# Nanobody mutations at the interface with UPF0235 protein K1000chlam4_01067

The target is UPF0235 protein K1000chlam4_01067 from Chlamydiota.

Target sequence: MLRQTDQGIILSIKVIPKASQNKIVGWEEEFLKIRVAAPPDKGAANRELIRFLARELEIPQREVIILKGETSRKKEILLPTYIAQKIP

Starting nanobody, numbered sequentially along the chain: QVQLQESGGGLVQAGGSLTLSCAVSGLSFDNTTLGWFRQAPGKEREFVAAIITFLGLTYYTDSVKGRFTISRDNAKNTVFLQMNSLKPEDTAVYYCAADERARVRLTGKEEGYKYWGQGTQVTVSS

In silico complex, binder last:
Amino acid sequence: MLRQTDQGIILSIKVIPKASQNKIVGWEEEFLKIRVAAPPDKGAANRELIRFLARELEIPQREVIILKGETSRKKEILLPTYIAQKIP
Amino acid sequence: QVQLQESGGGLVQAGGSLTLSCAVSGLSFDNTTLGWFRQAPGKEREFVAAIITFLGLTYYTDSVKGRFTISRDNAKNTVFLQMNSLKPEDTAVYYCAADERARVRLTGKEEGYKYWGQGTQVTVSS
């Protein structure tokens, strides 16, 4: 699920760790499934997830924030408001 | 390998409507930026509309907001541009463009798109 708030865009994702490559798989119900090429260790997978999303959207890594589920495969990610408002 | 083919162009009277289609082969719409650009005679190619597929976010240049709608059909690997309330200044060759990544910063710029179609002519008579 993708929600717009006054603090930014909240993206609900489900992480699939230990993948051979990073990949946006697609939506399953309310979650965007993302394969992450990192071990399931919570620090490594989270850092790789942030790096991957930031690269795919071409935004700074510091603007990709895990709001909920830091130790869970189901996470809420905060993205900056300008993604929805920006005319590139 | 990756190929984009536009269709649906033609001659239409001002105030009319037209739907452009772009068939994309060799590229999955799972994480893709799809765009439409246009080039009028003697002018630079300009951004019209784009969609970032996995977020469902759409972008439009100001002159087409409220009149044009970008959409896609993932099963058919096809992107569309519905053009309503057409004006003579919409006359141009329309190009479909795609990139393998959701480059938000470059969505309105030609540099953000690796793959391009050959174009389809839209002519709006007054």
């Amino acid at each position: 699920m993708l929600r717009q708030t006054d603090q930014g865009i909240i993206l609900s994702i489900k992480v699939i760790p230990k993948a051979s490559q990073n990949k946006i798989v697609g939506w399953e119900e309310e979650f965007l499934k993302i394969r992450v090429a990192a071990p399931p260790d919570k620090g490594a997978a989270n850092r790789e997830l942030i790096r991957f999303l930031a690269r795919e959207l071409e935004i700074p890594q510091r603007e990709v924030i895990i709001l909920k589920g830091e130790t869970s495969r189901k996470k809420e990610i905060l993205l900056p408001t300008y993604i929805a408002q920006k005319i590139p | 390998q990756v190929q984009l083919q536009e269709s649906g162009g033609g001659l239409v009277q001002a105030g009319g409507s037209l739907t452009l289609s772009c068939a994309v082969s060799g590229l999955s719409f799972d994480n893709t930026t799809l765009g439409w650009f246009r080039q009028a005679p003697g002018k630079e190619r300009e951004f019209v509309a784009a969609i970032i597929t996995f977020l469902g976010l759409t972008y439009y240049t100001d002159s087409v907001k409220g009149r044009f709608t970008i959409s896609r059909d993932n099963a058919k690997n096809t992107v569309f541009l519905q053009m309503n309330s057409l004006k003579p200044e919409d006359t141009a060759v329309y190009y479909c463009a795609a990139d393998e990544r959701a480059r938000v910063r470059l969505t309105g710029k030609e540099e953000g798109y690796k793959y391009w179609g050959q174009g389809t002519q839209v002519t709006v008579s007054s």

All structures and effects on binding described here are computational predictions, not measurements.

## CDR contacts around target Ile24, Leu11 and Glu58

The first mutant is R101W+R105H+G108M. In the starting binder, Arg101 lies near the like-charged target Arg55, Arg105 forms a salt bridge and a hydrogen bond with target Glu58, and Gly108 grazes target Pro88. Predicted binding is essentially unchanged, so the start remains the working design. Trp101 rests against target Glu58 and His105 against target Tyr82, and this packing may offset the lost polar contacts.

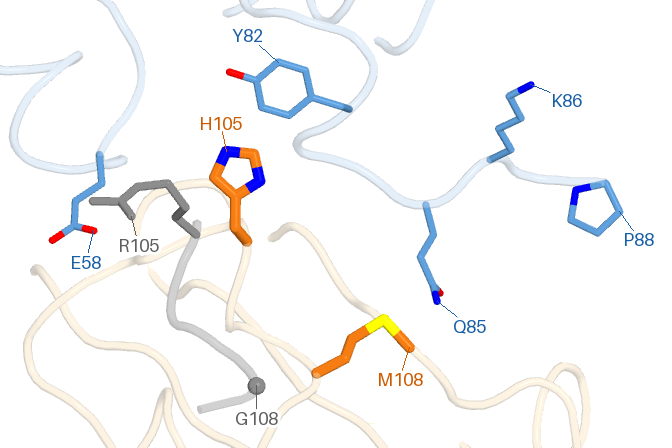
R105H and G108M near target Glu58, Tyr82 and Gln85, with old side chains gray, new ones orange and target residues blue. These views use one predicted model apiece and draw its polar contacts as dashes; the text follows the consensus of the predictions, so the two can differ.

N31Q+L34M alters Asn31, which contacts target Ile24 and hydrogen-bonds to target Glu56, and Leu34, which has no stable contact. The mutant comes out level in the prediction and is not kept. Gln31 still meets Ile24 but lacks the hydrogen bond here.

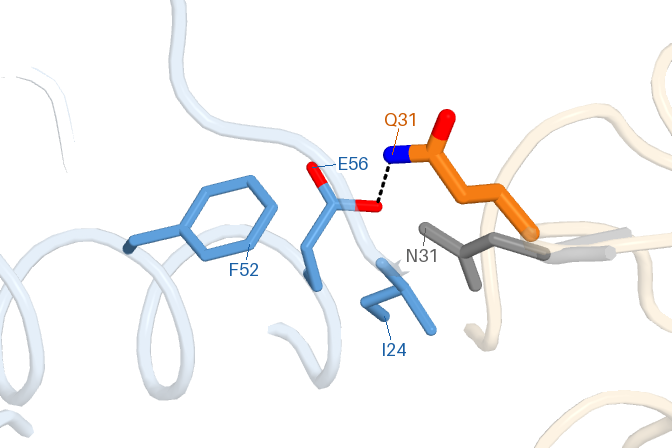
N31Q beside target Ile24, Phe52 and Glu56.

N31D+F54W+R103Y replaces Asn31 again, along with Phe54, which nestles against target Ile24, Leu32 and Leu57, and Arg103, which pairs with target Glu58. The combination is predicted to destabilize the complex. No reliable binding geometry emerges. A carboxylate near target Glu56, an oversized ring and a lost salt bridge are all possible causes.

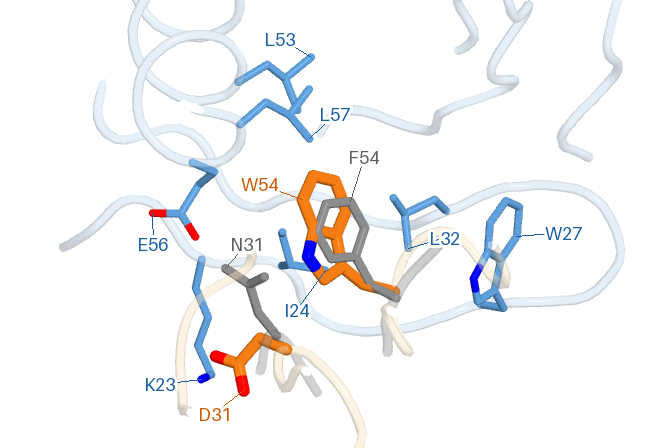
F54W and N31D with target Ile24, Trp27, Leu32 and Glu56.

In D30E+L55F+V104K, the original Asp30 skims target Ile24 and Val25, Leu55 contacts target Leu2 and Leu11, and Val104 contacts target Leu57 and Ile83. Predicted binding is reduced. The binder's placement becomes uncertain, perhaps because these nonpolar sites accommodate extra bulk or charge poorly.

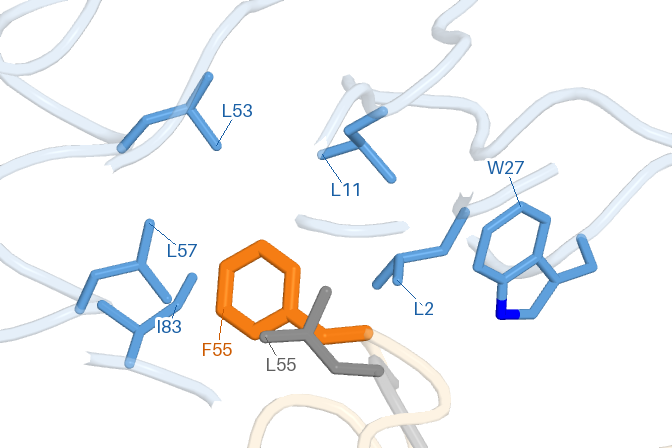
L55F among target Leu2, Leu11 and Trp27.

D30N+N31Q+L106R changes Asp30 and Asn31, both beside target Ile24, and Leu106, which just reaches target Glu58. The modelled interface improves, and this becomes the working design. Asn30 hydrogen-bonds to the backbone of target Val25, Gln31 bonds to target Glu56 and the Ile24 backbone, and Arg106 forms a salt bridge with Glu58. Neutral amides plausibly suit the exposed strand backbone, although N31Q gave no gain alongside L34M and the contributions cannot be separated.

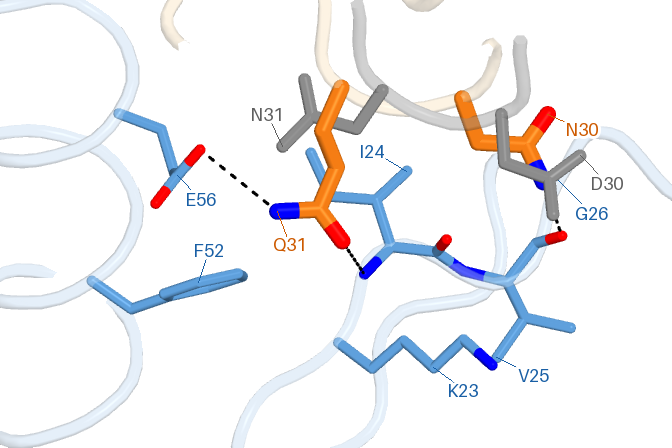
N31Q and D30N with target Ile24, Val25 and Glu56.

## The target's C-terminal segment and the CDR1 edge

Y59L+G108V replaces Tyr59, which hydrogen-bonds to the backbone of target Ile83 and leans on target Ile87, and Gly108, which brushes Ile87. It comes out behind in the prediction. Leu59 contacts target Gln85 and Lys86 but has no hydroxyl to donate, and binder Gln31 loses its bond to target Ile24. Either loss could matter.

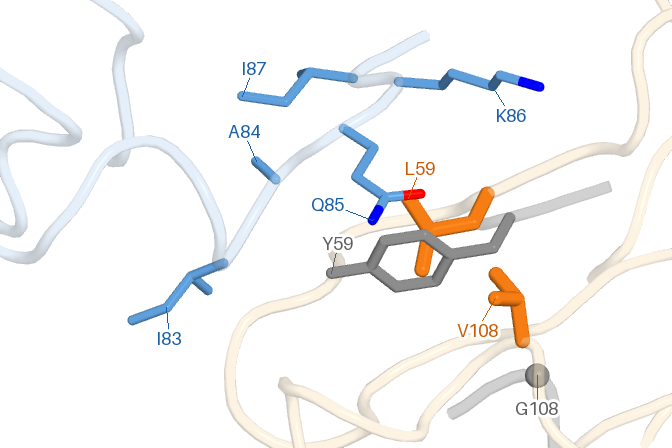
Y59L and G108V along target Ile83 to Ile87.

Q31N+R101K shortens Gln31, with its bonds to target Ile24 and Glu56, and exchanges Arg101, which lies against Glu56. The pair is computed to be unfavorable. Asn31 keeps only its packing, Lys101 remains near target Arg55, and binder Ala102 loses its backbone bond to Glu56. Glutamine's longer reach may be useful in this background.

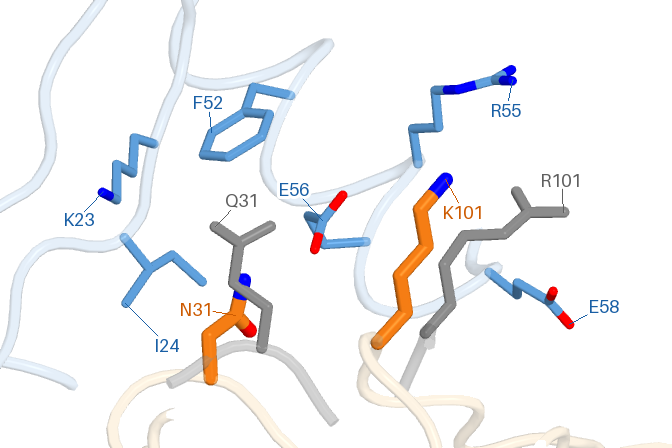
Q31N and R101K with target Ile24, Arg55 and Glu56.

Y59I+G108Y again removes the Tyr59 bond to target Ile83 and adds a side chain at Gly108, beside target Ile87. The modelled interface deteriorates. Tyr108 gains packing and a hydrogen bond with Ile87, but Ile59 makes only glancing contacts and binder Gln31 loses its bond to target Ile24. The new tyrosine apparently cannot make up for these losses.

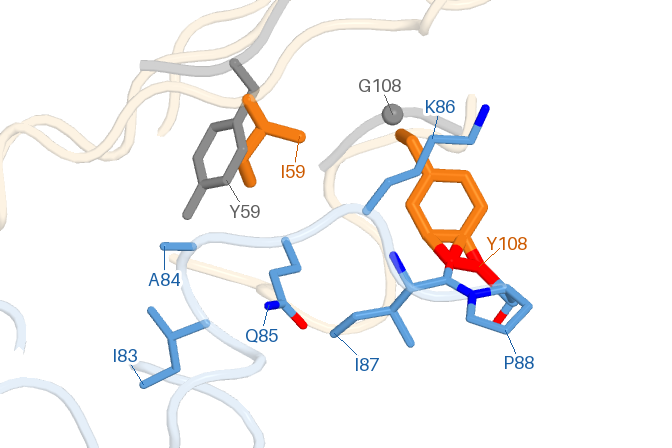
Y59I and G108Y along target Ile83 to Pro88.

T32S+K114D involves Thr32 and Lys114, neither in steady contact with the target. Predicted binding is improved, and both mutations join the working design. The new residues also make no steady contact. Binder Arg101 now bonds to the backbone of target Arg55 without the close like-charge approach, while Gln31 and Phe54 of the binder shed contacts. Any explanation is probably indirect.

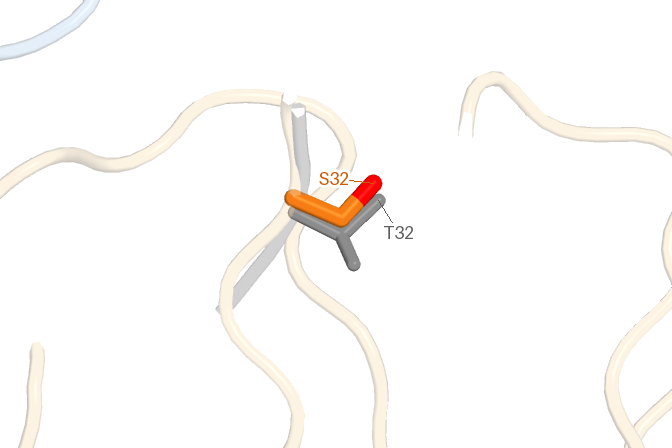
T32S, with no target residue near enough to draw.

## CDR3 near target Pro88

R105G+K109R changes Arg105, now only skirting target Glu58 and Pro88, and Lys109, which rests on Pro88. The effect is computed to be neutral, and the mutant is set aside. Arg109 preserves the Pro88 contact, and the Arg105 side chain appears dispensable here.

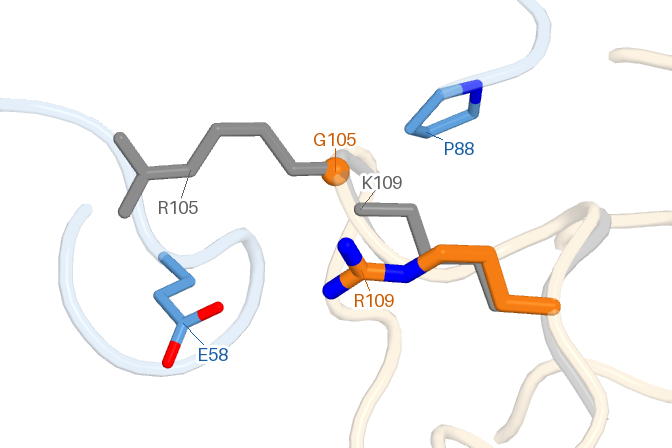
R105G and K109R near target Glu58 and Pro88.

T33S+R105G+T107A trims the noncontacting Thr33, the peripheral Arg105, and Thr107, which sits against target Pro88. Predicted binding stays about the same, and the working design is retained. Gly105 has no steady contact and Ala107 only brushes Pro88, suggesting that this rim contributes little.

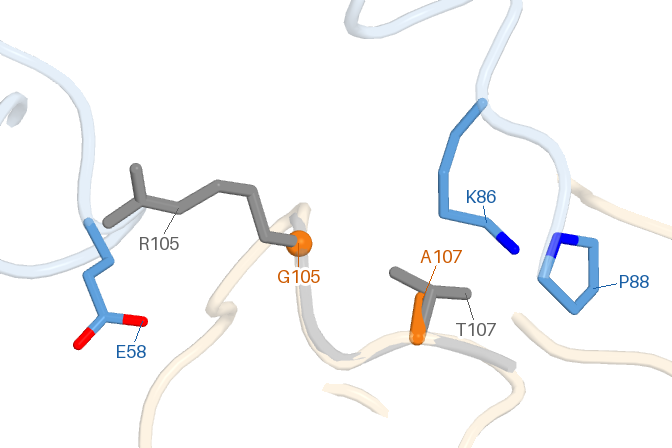
R105G and T107A with target Glu58, Lys86 and Pro88.

E100D+T107A shortens Glu100, in marginal contact with target Glu56, together with Thr107 on target Pro88. This mutant is predicted to destabilize the complex. Neither new residue holds a contact, and binder Val104 no longer packs against target Leu57. Since the preceding mutant tolerates T107A, suspicion falls on E100D, though it is not tested alone.

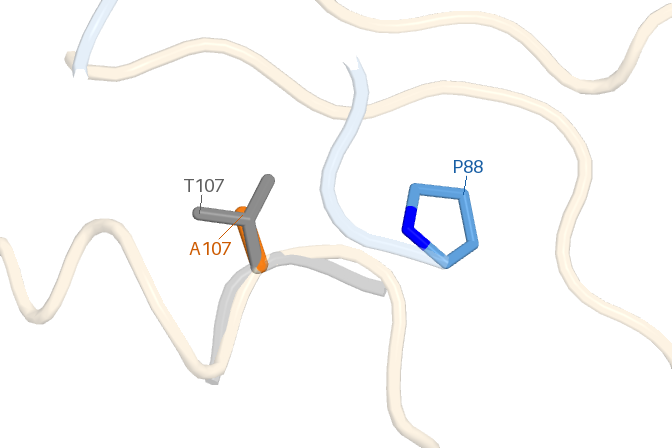
T107A beside target Pro88.

## CDR2 and the flanking loops

N30L+F54I replaces Asn30, bonded to the backbone of target Val25, and Phe54, which contacts target Ile24 and Leu32 and has a backbone hydrogen bond with target Trp27. Predicted binding is sharply reduced. The complex cannot be modelled with confidence. Leucine lacks the amide, and a branched isoleucine probably fills the ring's site poorly.

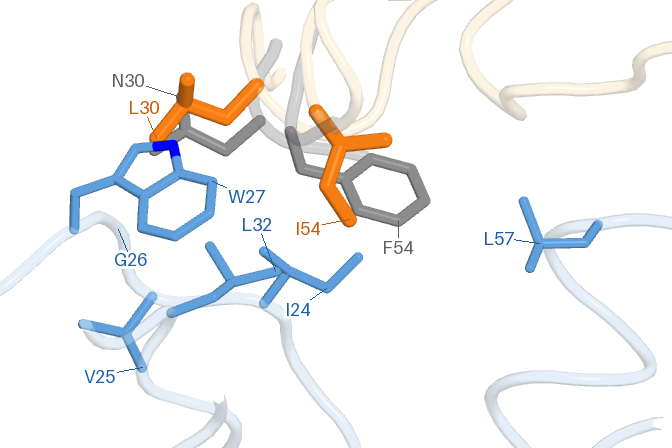
F54I and N30L with target Ile24, Val25, Trp27 and Leu32.

T107A+E110L+E111D combines the change at Thr107, on target Pro88, with changes to two glutamates lacking stable contacts. It finishes neither ahead nor behind in the prediction and is dropped. None of the new residues engages the target, consistent with a permissive stretch of CDR3.

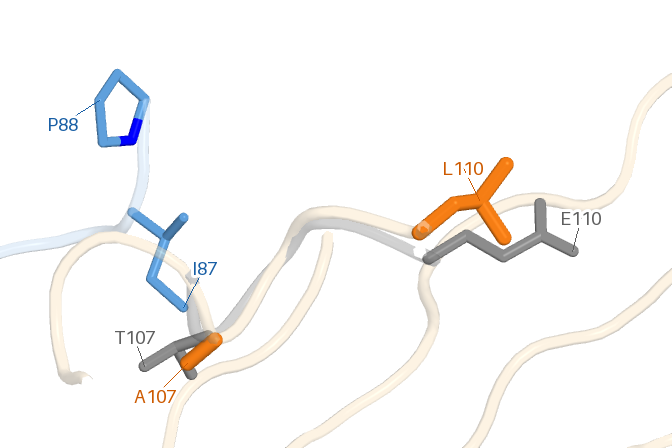
T107A and E110L near target Ile87 and Pro88.

Y59D+R105L exchanges Tyr59, which engages target Ile83, Lys86 and Ile87, and Arg105, loosely touching target Glu58 and Pro88. It is computed to be strongly unfavorable. No dependable pose results. Because other replacements of Arg105 are tolerated, trading the tyrosine for a short, charged side chain is the likelier cause.

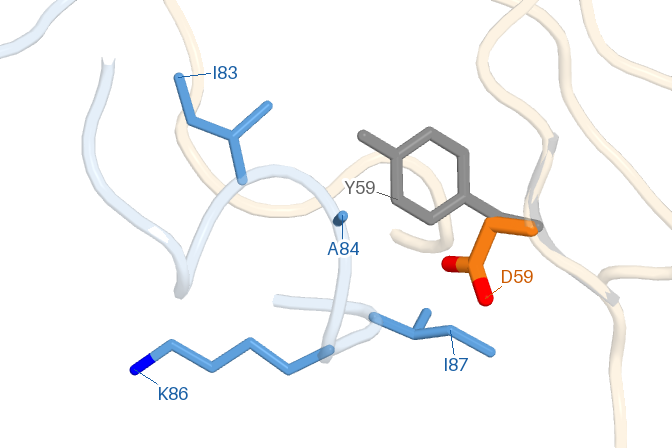
Y59D laid onto the earlier design's pose, with target Ile83, Lys86 and Ile87.

L55V+K109S shortens Leu55, against target Leu2 and Leu11, and Lys109, against target Pro88. The mutant falls far behind in the prediction. Its docking is uncertain. Valine may be too short to reach the target's leucines, though K109S could contribute.

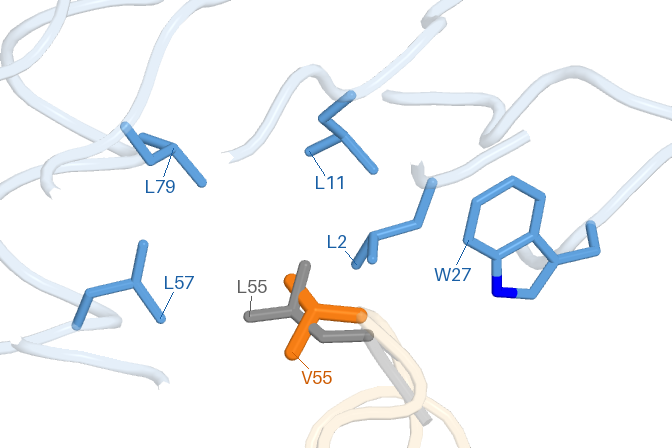
L55V among target Leu2, Leu11 and Leu79.

T53V+T107A alters Thr53, which has no steady target contact, and Thr107 on target Pro88. The pair is predicted to stabilize the complex and enters the working design. Neither new residue holds a contact, but binder Gln31 regains its bond to target Glu56, binder Phe54 meets target Leu57 again, and framework Asp62 pairs with target Lys86. Binder Val104 loses some packing. Val53 might adjust CDR2, but its role is not isolated.

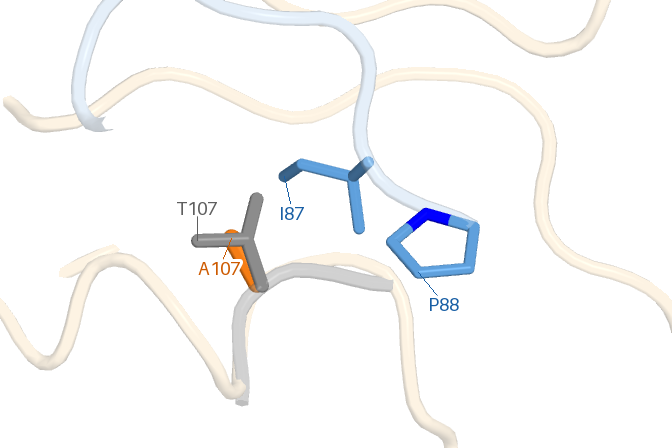
T107A near target Ile87 and Pro88.

Y59F+V104M removes the Tyr59 hydroxyl, bonded to target Ile83, and lengthens Val104, which contacts Ile83 and shares a backbone bond with target Leu57. The modelled interface deteriorates markedly. Both new residues keep their packing, but both hydrogen bonds vanish, as do the salt bridges of binder Asp62 and Arg106. A need for the hydroxyl fits every Tyr59 replacement, although methionine's bulk may also matter.

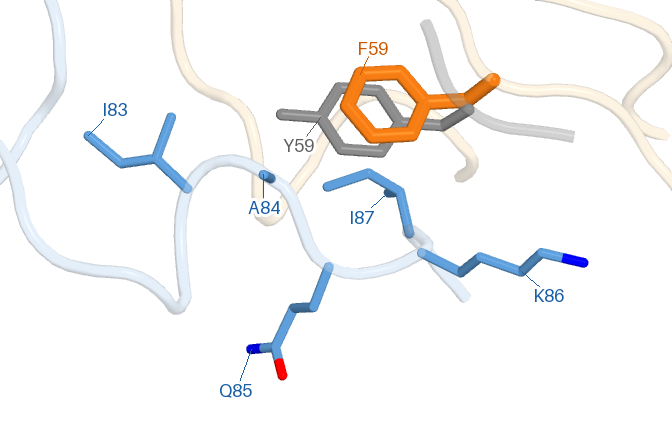
Y59F along target Ile83 to Ile87.

## The whole interface

The best design carries D30N+N31Q+T32S+T53V+L106R+T107A+K114D. It comes out far ahead of the start in the prediction, with a confidently modelled interface.

Final sequence: QVQLQESGGGLVQAGGSLTLSCAVSGLSFNQSTLGWFRQAPGKEREFVAAIIVFLGLTYYTDSVKGRFTISRDNAKNTVFLQMNSLKPEDTAVYYCAADERARVRRAGKEEGYDYWGQGTQVTVSS

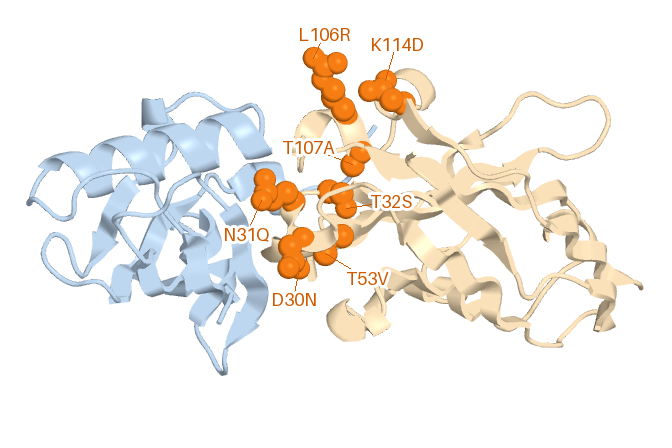
The final complex, with the target pale blue, the binder pale orange and side chains that differ from the start as orange spheres.

The predictions favor a hydrophobic CDR2: Phe54 against target Ile24, Leu32, Leu53 and Leu57, Leu55 against target Leu2 and Leu11, and binder Leu57 against target Leu2 and Ile83. At binder position 59 they favor tyrosine, whose ring meets target Ile87 while its hydroxyl reaches the Ile83 backbone.

Around this center, they favor neutral amides at binder positions 30 and 31, bonding to the target strand at Ile24 and Val25. In CDR3, residues 102 to 104 pair with the backbone of target Glu56 and Leu57, a compact Val104 meets target Ile83, and Arg101 and Arg106 complement target Glu58. Binder positions 105, 107, 110 and 111 appear permissive.

Because mutations always come in groups, single-position preferences remain inferences. With that caveat, the predictions argue against resizing the binder's Phe54 or Leu55, replacing its Tyr59, or putting a long or charged side chain in place of its Val104.